Q: The starting design is a 91-residue minibinder against phosphopantetheine adenylyltransferase from Exiguobacterium sp.

Target: MKRIAICPGSFDPITNGHLDIIERAAAIFDEVIVAVLENSSKAPLFDVEERLGLIRDVTTHLPNVSADAFGGLLVEYAAEREAATIVRGLRAVSDFEYELQIASINKKLNENVETLFMMTNSQYSFLSSSIVKEVAKYGASVSELVPEQVEIALRKKYQVSSGQ

Starting binder: SKMSLEEKIKLIIEIHKEGLKKLKKEEGEEGSKEVEVRAEKRFINVVLSLYSGADPDSLRQIAKILKDNLPEEAKKYLEEVIEEKIEVIEQ

Predicted complex (target, then binder):
């Protein structure tokens, strides 16, 4: 029996905090689908195809990880993919009551889908895509915050020369 | 076998209403107004997160159902966040 997990998010862009969660899920489950939310932001920096490409580029070392995009209800997407588990990362700034309410509703909508919360590594406790974009916008290095492929993509979006 | 969008939203609203009853019972009347408004706004954000990939027509339908079931204090917030989201999608 195949144990399939969904790691959902905006991934605009994927960060080292996201990758930490994805790698830990890939060690537990037989398959992990990194699922990009299609309409997750008012003004995304990267379109859906760009986000999928970056996810694929930074997960090549994980043979059981794939990337996909979805619209609609996450729990319905999970059922469609025969995934019994949704994996959510929690950071120090996460609104746990908000996350718990979502998980509770998803369980009511489909009792066969469970939500697993993973605390992010402490070094990524305050890391978000928004913080990454802000740092990159002003030309500062994000090399410790995102994989190299993502750093290159951010520089192209903001037309900032590779720096130190 | 599958629930309609309206049936799903109404179920979600009922779950929320039961949570609010428990919250009001635990908080008492004096402390509950600000907590209740915060809970209503959180609920709106939860619904929009659950339907983050919905097309504008579905979002308008969701907004209508929510408006019929939310207190006045939350309706203005709902209108602002729904209008903002539809604007992004239709642009």
């Amino acid at each position: 029996m195949k144990r399939i997990a969904i790691c959902p998010g905006s991934f605009d862009p994927i960060t080292n905090g996201h990758l930490d969660i994805i790698e830990r899920a890939a060690a537990i489950f037989d398959e992990v689908i990194v699922a990009v939310l299609e309409n997750s932001s008012k003004a995304p920096l990267f379109d859906v195809e760009e986000r999928l490409g970056l996810i694929r580029d930074v997960t090549t070392h994980l043979p059981n990880v794939s990337a996909d995009a979805f619209g609609g209800l996450l729990v319905e997407y999970a059922a469609e993919r025969e995934a019994a588990t949704i994996v959510r990362g929690l950071r120090a700034v996460s609104d746990f009551e908000y996350e718990l309410q979502i998980a509770s509703i998803n369980k009511k909508l489909n009792e066969n889908v469970e939500t697993l919360f993973m605390m992010t590594n402490s070094q990524y406790s305050f890391l978000s895509s928004s913080i990454v974009k802000e740092v990159a916008k002003y030309g500062a290095s994000v090399s410790e915050l995102v994989p190299e492929q993502v750093e290159i993509a951010l520089r192209k979006k903001y037309q900032v020369s590779s720096g130190q | 076998s599958k629930m309609s969008l309206e049936e799903k939203i109404k179920l979600i609203i009922e779950i929320h209403k039961e949570g609010l009853k428990k919250l009001k019972k635990e908080e008492g009347e004096e402390g509950s107004k600000e907590v209740e408004v915060r809970a209503e706004k959180r609920f709106i954000n939860v619904v929009l997160s659950l339907y983050s990939g919905a097309d504008p027509d579905s979002l308008r339908q969701i907004a209508k159902i929510l408006k019929d079931n939310l207190p006045e204090e939350a309706k203005k917030y709902l209108e602002e966040v729904i209008e903002e989201k539809i604007e992004v999608i239709e642009q």

How does it sit?

A: Everything said here about binding, structures and outcomes alike, is computed rather than measured. On the binder's first helix, Lys8 forms a salt bridge with target Glu76, while Ile12 and Ile15 cover target Ile105, Lys108 and Leu109. The second helix lays Val46, Leu50 and Tyr51 across target Tyr98, Gln101, Ile102, Ile105 and Leu73. The fourth reaches target Asn39 and Lys42.

Q: Each step is compared with the parent, the best design so far. What does F43K/I89V do?

A: Binder Phe43 only grazes target Gln101, as Ile89 does target Asn39. The pair is predicted to be deleterious and is dropped. No reliable pose emerges. Both old residues may support the binder's own fold, though neither is tested alone.

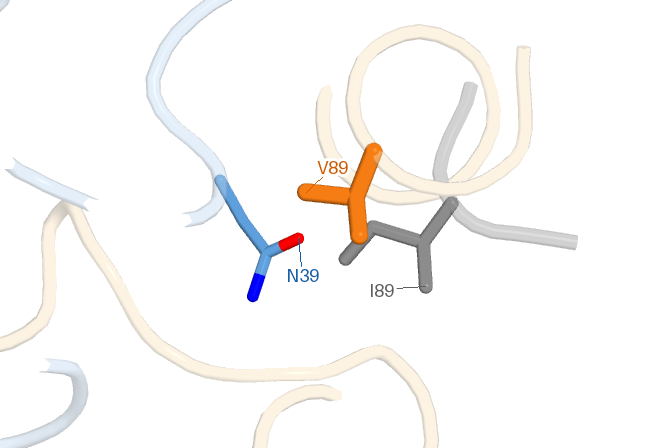
I89V beside target Asn39, with the old side chain gray, the new one orange and target residues blue. Only one of the repeated predictions is pictured each time, with dashes for its possible hydrogen bonds; the text counts only contacts that most of the models share.

Q: What about G19R/R42Q?

A: Binder Gly19, in the first helix, has no steady contact. Arg42, in the second, forms salt bridges with target Asp95 and Glu97 and leans on Tyr98. This step is predicted to be beneficial and becomes the parent. Arg19 takes over the bridge to Glu97 and rests against target Gln101, to which Gln42 hydrogen-bonds. Filling the space beside Gln101 may help, but either change could be responsible.

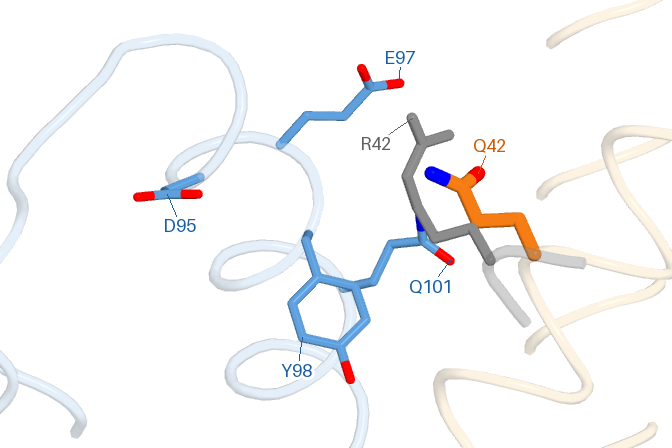
R42Q with target Asp95, Glu97, Tyr98 and Gln101.

Q: And Y51A/S52K?

A: Binder Tyr51 lies against target Leu73, and Ser52, in the following loop, skims target Leu37 through Ser40. The result is predicted to be strongly deleterious, with no dependable pose. Losing the ring's hydrophobic cover is a plausible cause, although the lysine may also fit poorly.

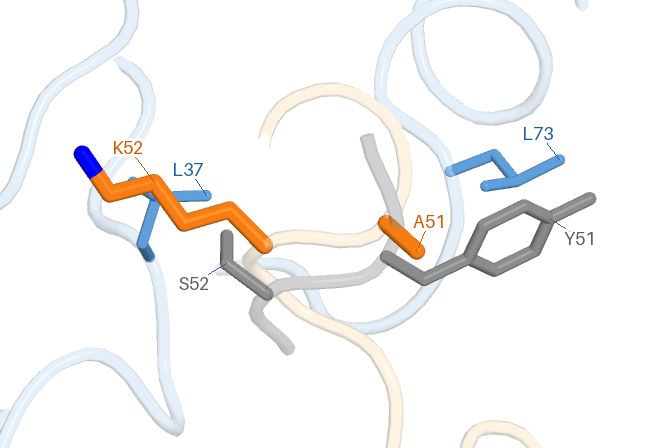
Y51A/S52K near target Leu37 and Leu73.

Q: How does S52E/G53A fare?

A: Binder Ser52 and Gly53 both brush the target around Leu37, and Gly53 also approaches target Gly71 and Gly72. The step is predicted to be neutral, so the parent stays. Glu52 meets Leu37, while Ala53 nestles against target Leu37, Phe70, Gly71 and Gly72, with backbone hydrogen bonds to Asn39 and Gly72. Among other shifts, binder Ser49 loses its hydrogen bond to target Tyr98, perhaps offsetting the gains.

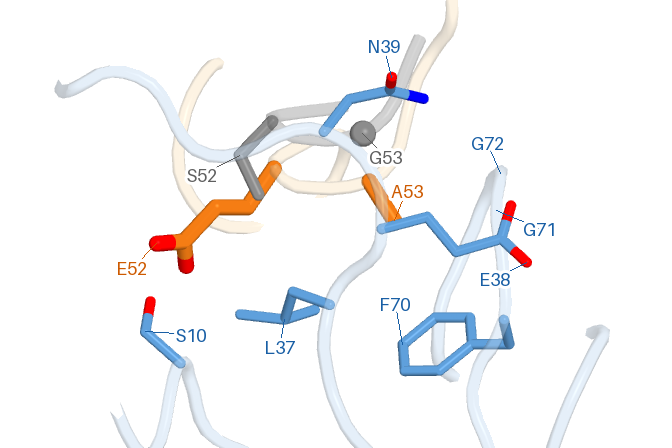
S52E/G53A with target Leu37, Asn39, Phe70, Gly71 and Gly72.

Q: What happens with S49N/E84D?

A: Binder Ser49, in the second helix, has that bond to Tyr98, and Glu84, in the fourth, pairs with target Lys42. The effect is predicted to be neutral, and neither change is kept. Asn49 retains the bond and adds packing against target Tyr98 and Ile102, but the shorter Asp84 loses the salt bridge. The two may cancel.

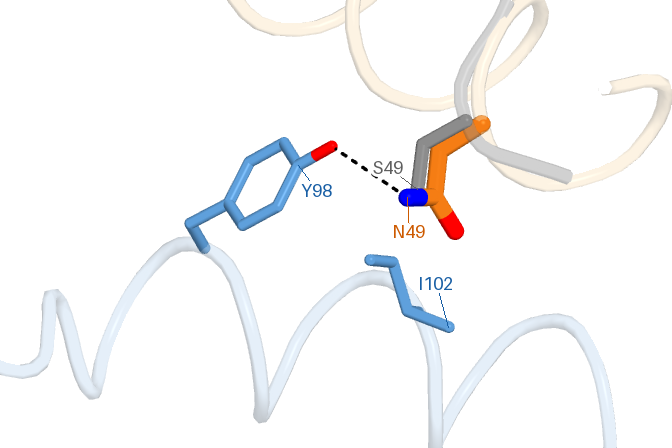
S49N beside target Tyr98 and Ile102.

Q: And I9L/R19G?

A: Binder Ile9 has no lasting target contact, whereas Arg19 engages target Glu97 and Gln101. Replacing them is predicted to be deleterious and leaves the pose uncertain. Glycine offers no side chain and tends to destabilize helices, so position 19 is the likelier cause.

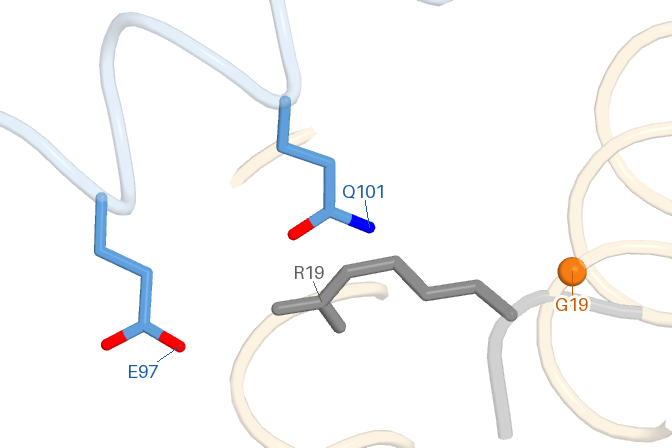
R19G with target Glu97 and Gln101.

Q: What comes of L50A/S52R?

A: Binder Leu50 rests on target Ile105, and Ser52 lightly touches the stretch from target Leu37. This combination is predicted to be strongly deleterious, and no convincing pose is found. Alanine probably leaves the hydrophobic patch underfilled, though the bulky arginine could contribute.

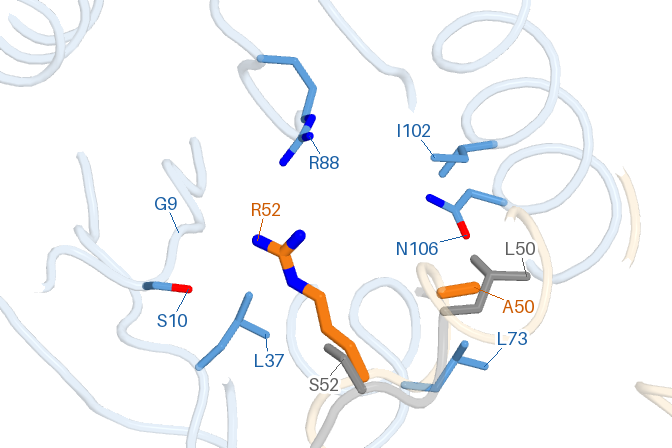
L50A/S52R amid target Leu37, Leu73, Arg88, Ile102 and Asn106.

Q: How about G53A/Y77K?

A: Binder Gly53 makes only glancing contacts, and Tyr77, in the fourth helix, makes no steady ones. Together the changes are predicted to be deleterious. Ala53 again fits against target Leu37, Phe70 and Gly71 and bonds to the Gly72 backbone, while Lys77 has no steady target partner. The contacts don't explain the loss; Tyr77 may matter within the binder.

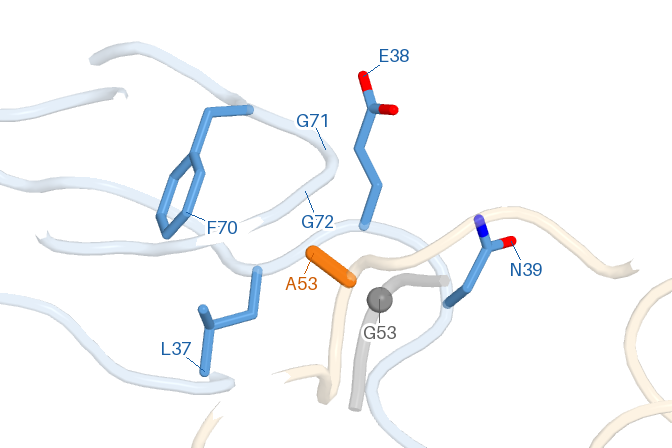
G53A among target Leu37, Asn39, Phe70, Gly71 and Gly72.

Q: And I12L/S52M/V88Y?

A: Binder Ile12 sits against target Ile105, Ser52 skims the loop beside target Leu37, and Val88 meets target Lys42. Changing all three is predicted to be strongly deleterious. No trustworthy pose remains, and with three parts of the interface altered at once, the cause is unclear.

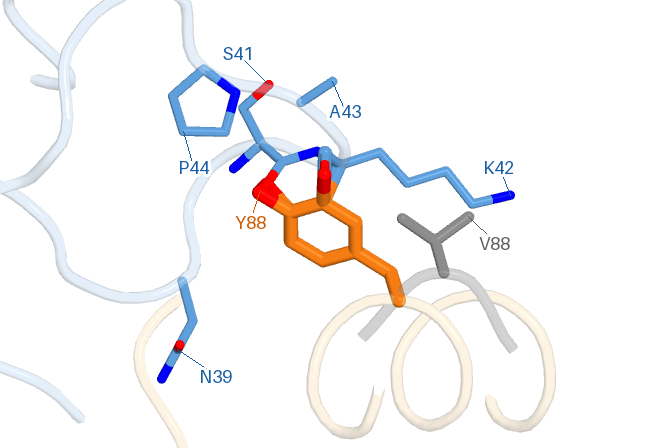
V88Y near target Asn39, Ser41, Lys42, Ala43 and Pro44.

Q: What does S49K/S52E/G53A give?

A: Binder Ser49 hydrogen-bonds to target Tyr98, while Ser52 and Gly53 hardly engage. The trio is predicted to be beneficial and is carried forward. Lys49 lies along target Tyr98 and Ile102, Glu52 meets Leu37, and Ala53 makes much the same contacts as before, though binder Gln42 loses its bond to target Gln101.

Because the loop pair alone is predicted to be neutral, Lys49 appears to make the difference in this setting. Its long hydrocarbon stem may pack well enough to outweigh the like charge of nearby target Arg88.

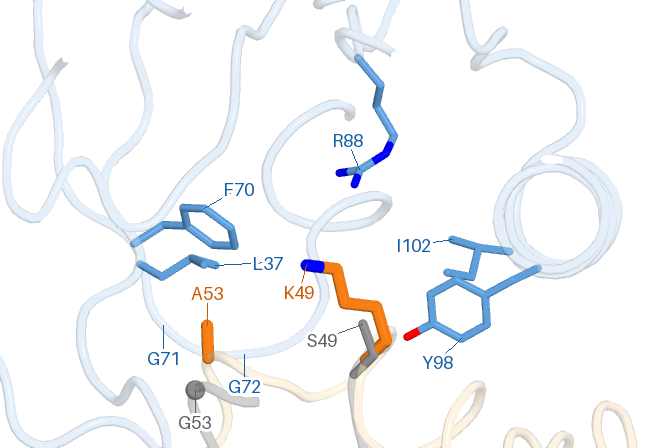
S49K/G53A with target Leu37, Phe70, Gly72, Arg88, Tyr98 and Ile102.

Q: What about R19H/L50V?

A: Binder Arg19 bridges to target Glu97 and leans on Gln101, and binder Leu50 now covers target Ile102 and Ile105. The step is predicted to be beneficial, giving a new parent. His19 only grazes the arginine's partners, so that bridge seems dispensable. Val50 keeps both isoleucines. Binder Leu11 reaches target Lys108 and binder Glu84 pairs with target Lys42, although Ala53 loses its bond to target Asn39. The smaller side chains may let the helices settle differently.

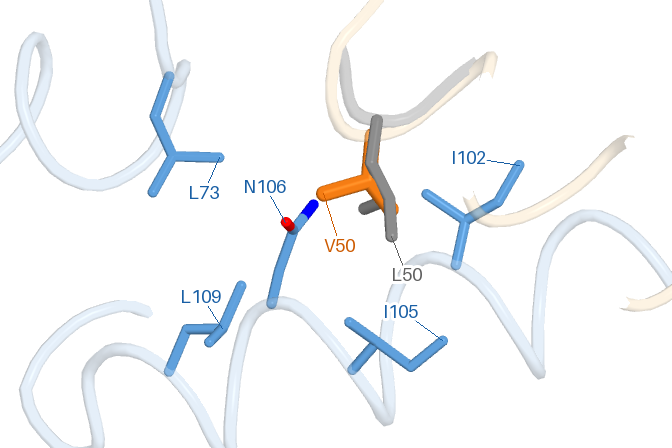
L50V among target Leu73, Ile102, Ile105, Asn106 and Leu109.

Q: How does K2Y/I12L/A54K fare?

A: Binder Lys2, near the chain's start, has no regular partner. Ile12 covers target Ile105 and Leu109, and the loop's Ala54 brushes target Asn39 and Gly72. This set is predicted to be strongly deleterious. The binder adopts another pose, with Tyr2 against target Glu111 and Asn112, Leu12 against target Leu116, and Lys54 unengaged. Both steps containing I12L fare badly, suggesting that isoleucine's shape matters, though neither isolates it.

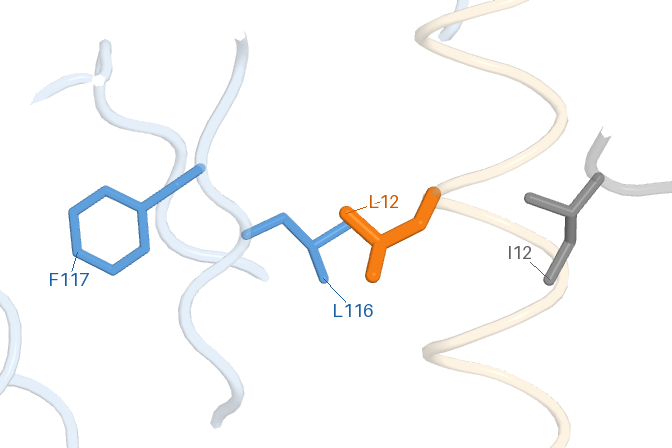
I12L beside target Leu116 and Phe117, with the parent laid onto the variant's pose.

Q: And Q42V/A53I/K85L?

A: Binder Gln42 now only skims target Asp95, Tyr98 and Gln101. Ala53 is tucked against target Leu37 and Phe70 through Gly72, and binder Lys85 hydrogen-bonds to the backbone of target Asn39. The outcome is predicted to be strongly deleterious, without a reliable pose. Isoleucine may be too large for the alanine's niche, and leucine's side chain cannot make the lysine's bond.

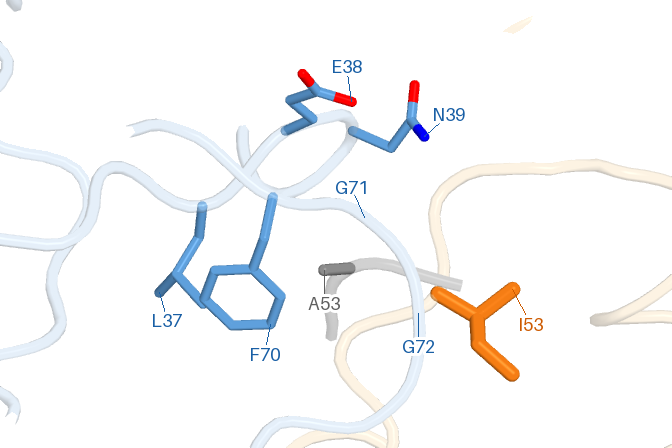
A53I laid onto the parent's pose, among target Leu37, Asn39, Phe70, Gly71 and Gly72.

Q: What does K49D/V50L do?

A: Binder Lys49 lies along target Tyr98 and Ile102, near Arg88, and binder Val50 spans target Ile102 and Ile105. Replacing them is predicted to be strongly deleterious. Asp49 touches and hydrogen-bonds to Tyr98, but both positions lose Ile102. Binder Leu11, Glu84 and Lys85 also lose contacts, while Gln42 and Asn45 gain some. Since earlier parents tolerate Leu50, the short, charged aspartate is the likelier problem on this hydrophobic surface, despite removing the like charge beside Arg88.

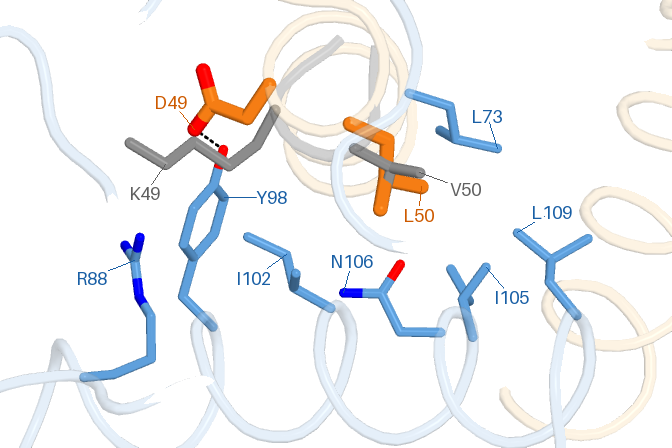
K49D/V50L with target Arg88, Tyr98, Ile102 and Ile105.

Q: How about I15Q/E52D/A54L?

A: Binder Ile15 rests against target Lys108, Glu52 meets target Leu37, and Ala54 grazes target Asn39 and Gly72. These changes are predicted to be deleterious. Gln15 hydrogen-bonds to target Ser104 instead, Asp52 scarcely reaches Leu37, and Leu54 leans on Gly72. Binder Ala53 gains a bond to Asn39 as Lys85 loses one. Lost packing at positions 15 and 52 may outweigh the additions.

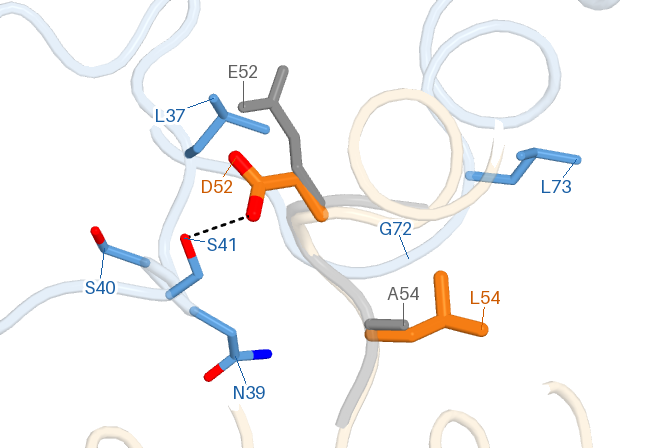
E52D/A54L near target Leu37, Asn39, Gly72 and Leu73.

Q: What happens with P56A/V88W?

A: Binder Pro56, in the third helix, has no consistent target contact, and Val88, in the fourth, touches target Lys42. The pair is predicted to be beneficial and is kept. Trp88 spreads across target Asn39 through Lys42, and binder Ala54 gains a backbone hydrogen bond to Asn39, though binder Glu84 loses its salt bridge. The broad ring probably helps by covering more of this loop. Ala56 remains unengaged but could affect the fold.

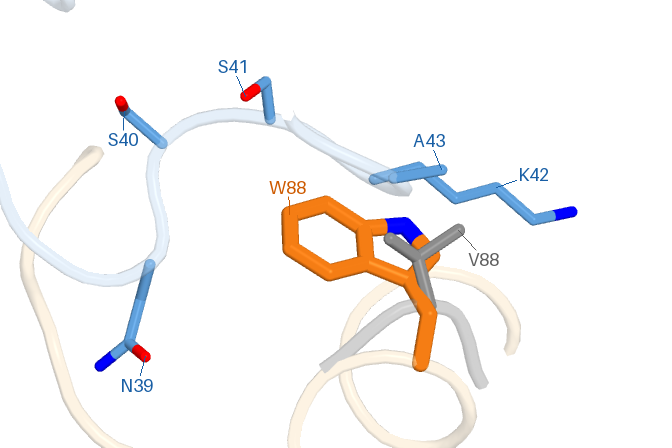
V88W beside target Asn39, Ser40, Ser41, Lys42 and Ala43.

Q: Which design is best overall?

A: The one carrying G19H/R42Q/S49K/L50V/S52E/G53A/P56A/V88W. Together these changes are predicted to be strongly beneficial relative to the start, and the interface is modelled with confidence.

Final binder: SKMSLEEKIKLIIEIHKEHLKKLKKEEGEEGSKEVEVRAEKQFINVVLKVYEAADADSLRQIAKILKDNLPEEAKKYLEEVIEEKIEWIEQ

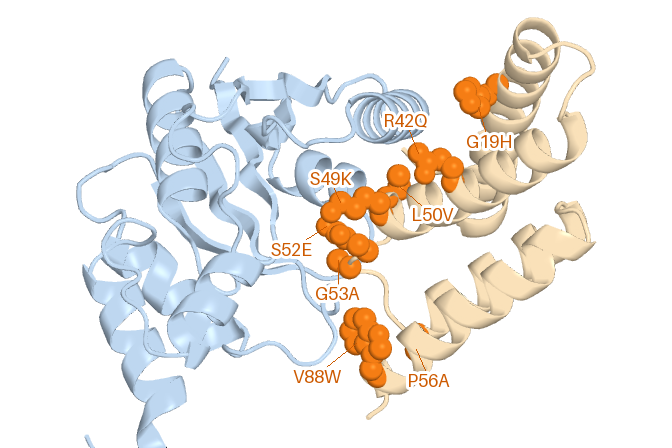
The final complex, with the target pale blue, the binder pale orange and side chains that differ from the start as orange spheres.

Q: What does this target want from a binder?

A: The predictions favor hydrophobic cover along the target helix from Tyr98 to Leu109, supplied by binder Leu11, Ile12, Ile15, Val46, Val50 and the long stem of Lys49. Alongside, binder Tyr51 covers target Leu73 and binder Lys8 pairs with target Glu76. In the binder's loop, they favor a glutamate at 52 that reaches target Leu37 and a small alanine at 53 whose backbone bonds to target Gly72. The target loop from Asn39 to Lys42 appears to suit a broad aromatic at binder position 88 and a hydrogen-bond donor at 85.

They disfavor alanine at binder positions 50 and 51, aspartate at 49, leucine at 12, isoleucine at 53, and lysine, arginine or methionine at 52. Each appears only alongside other changes, so these cautions remain inferences.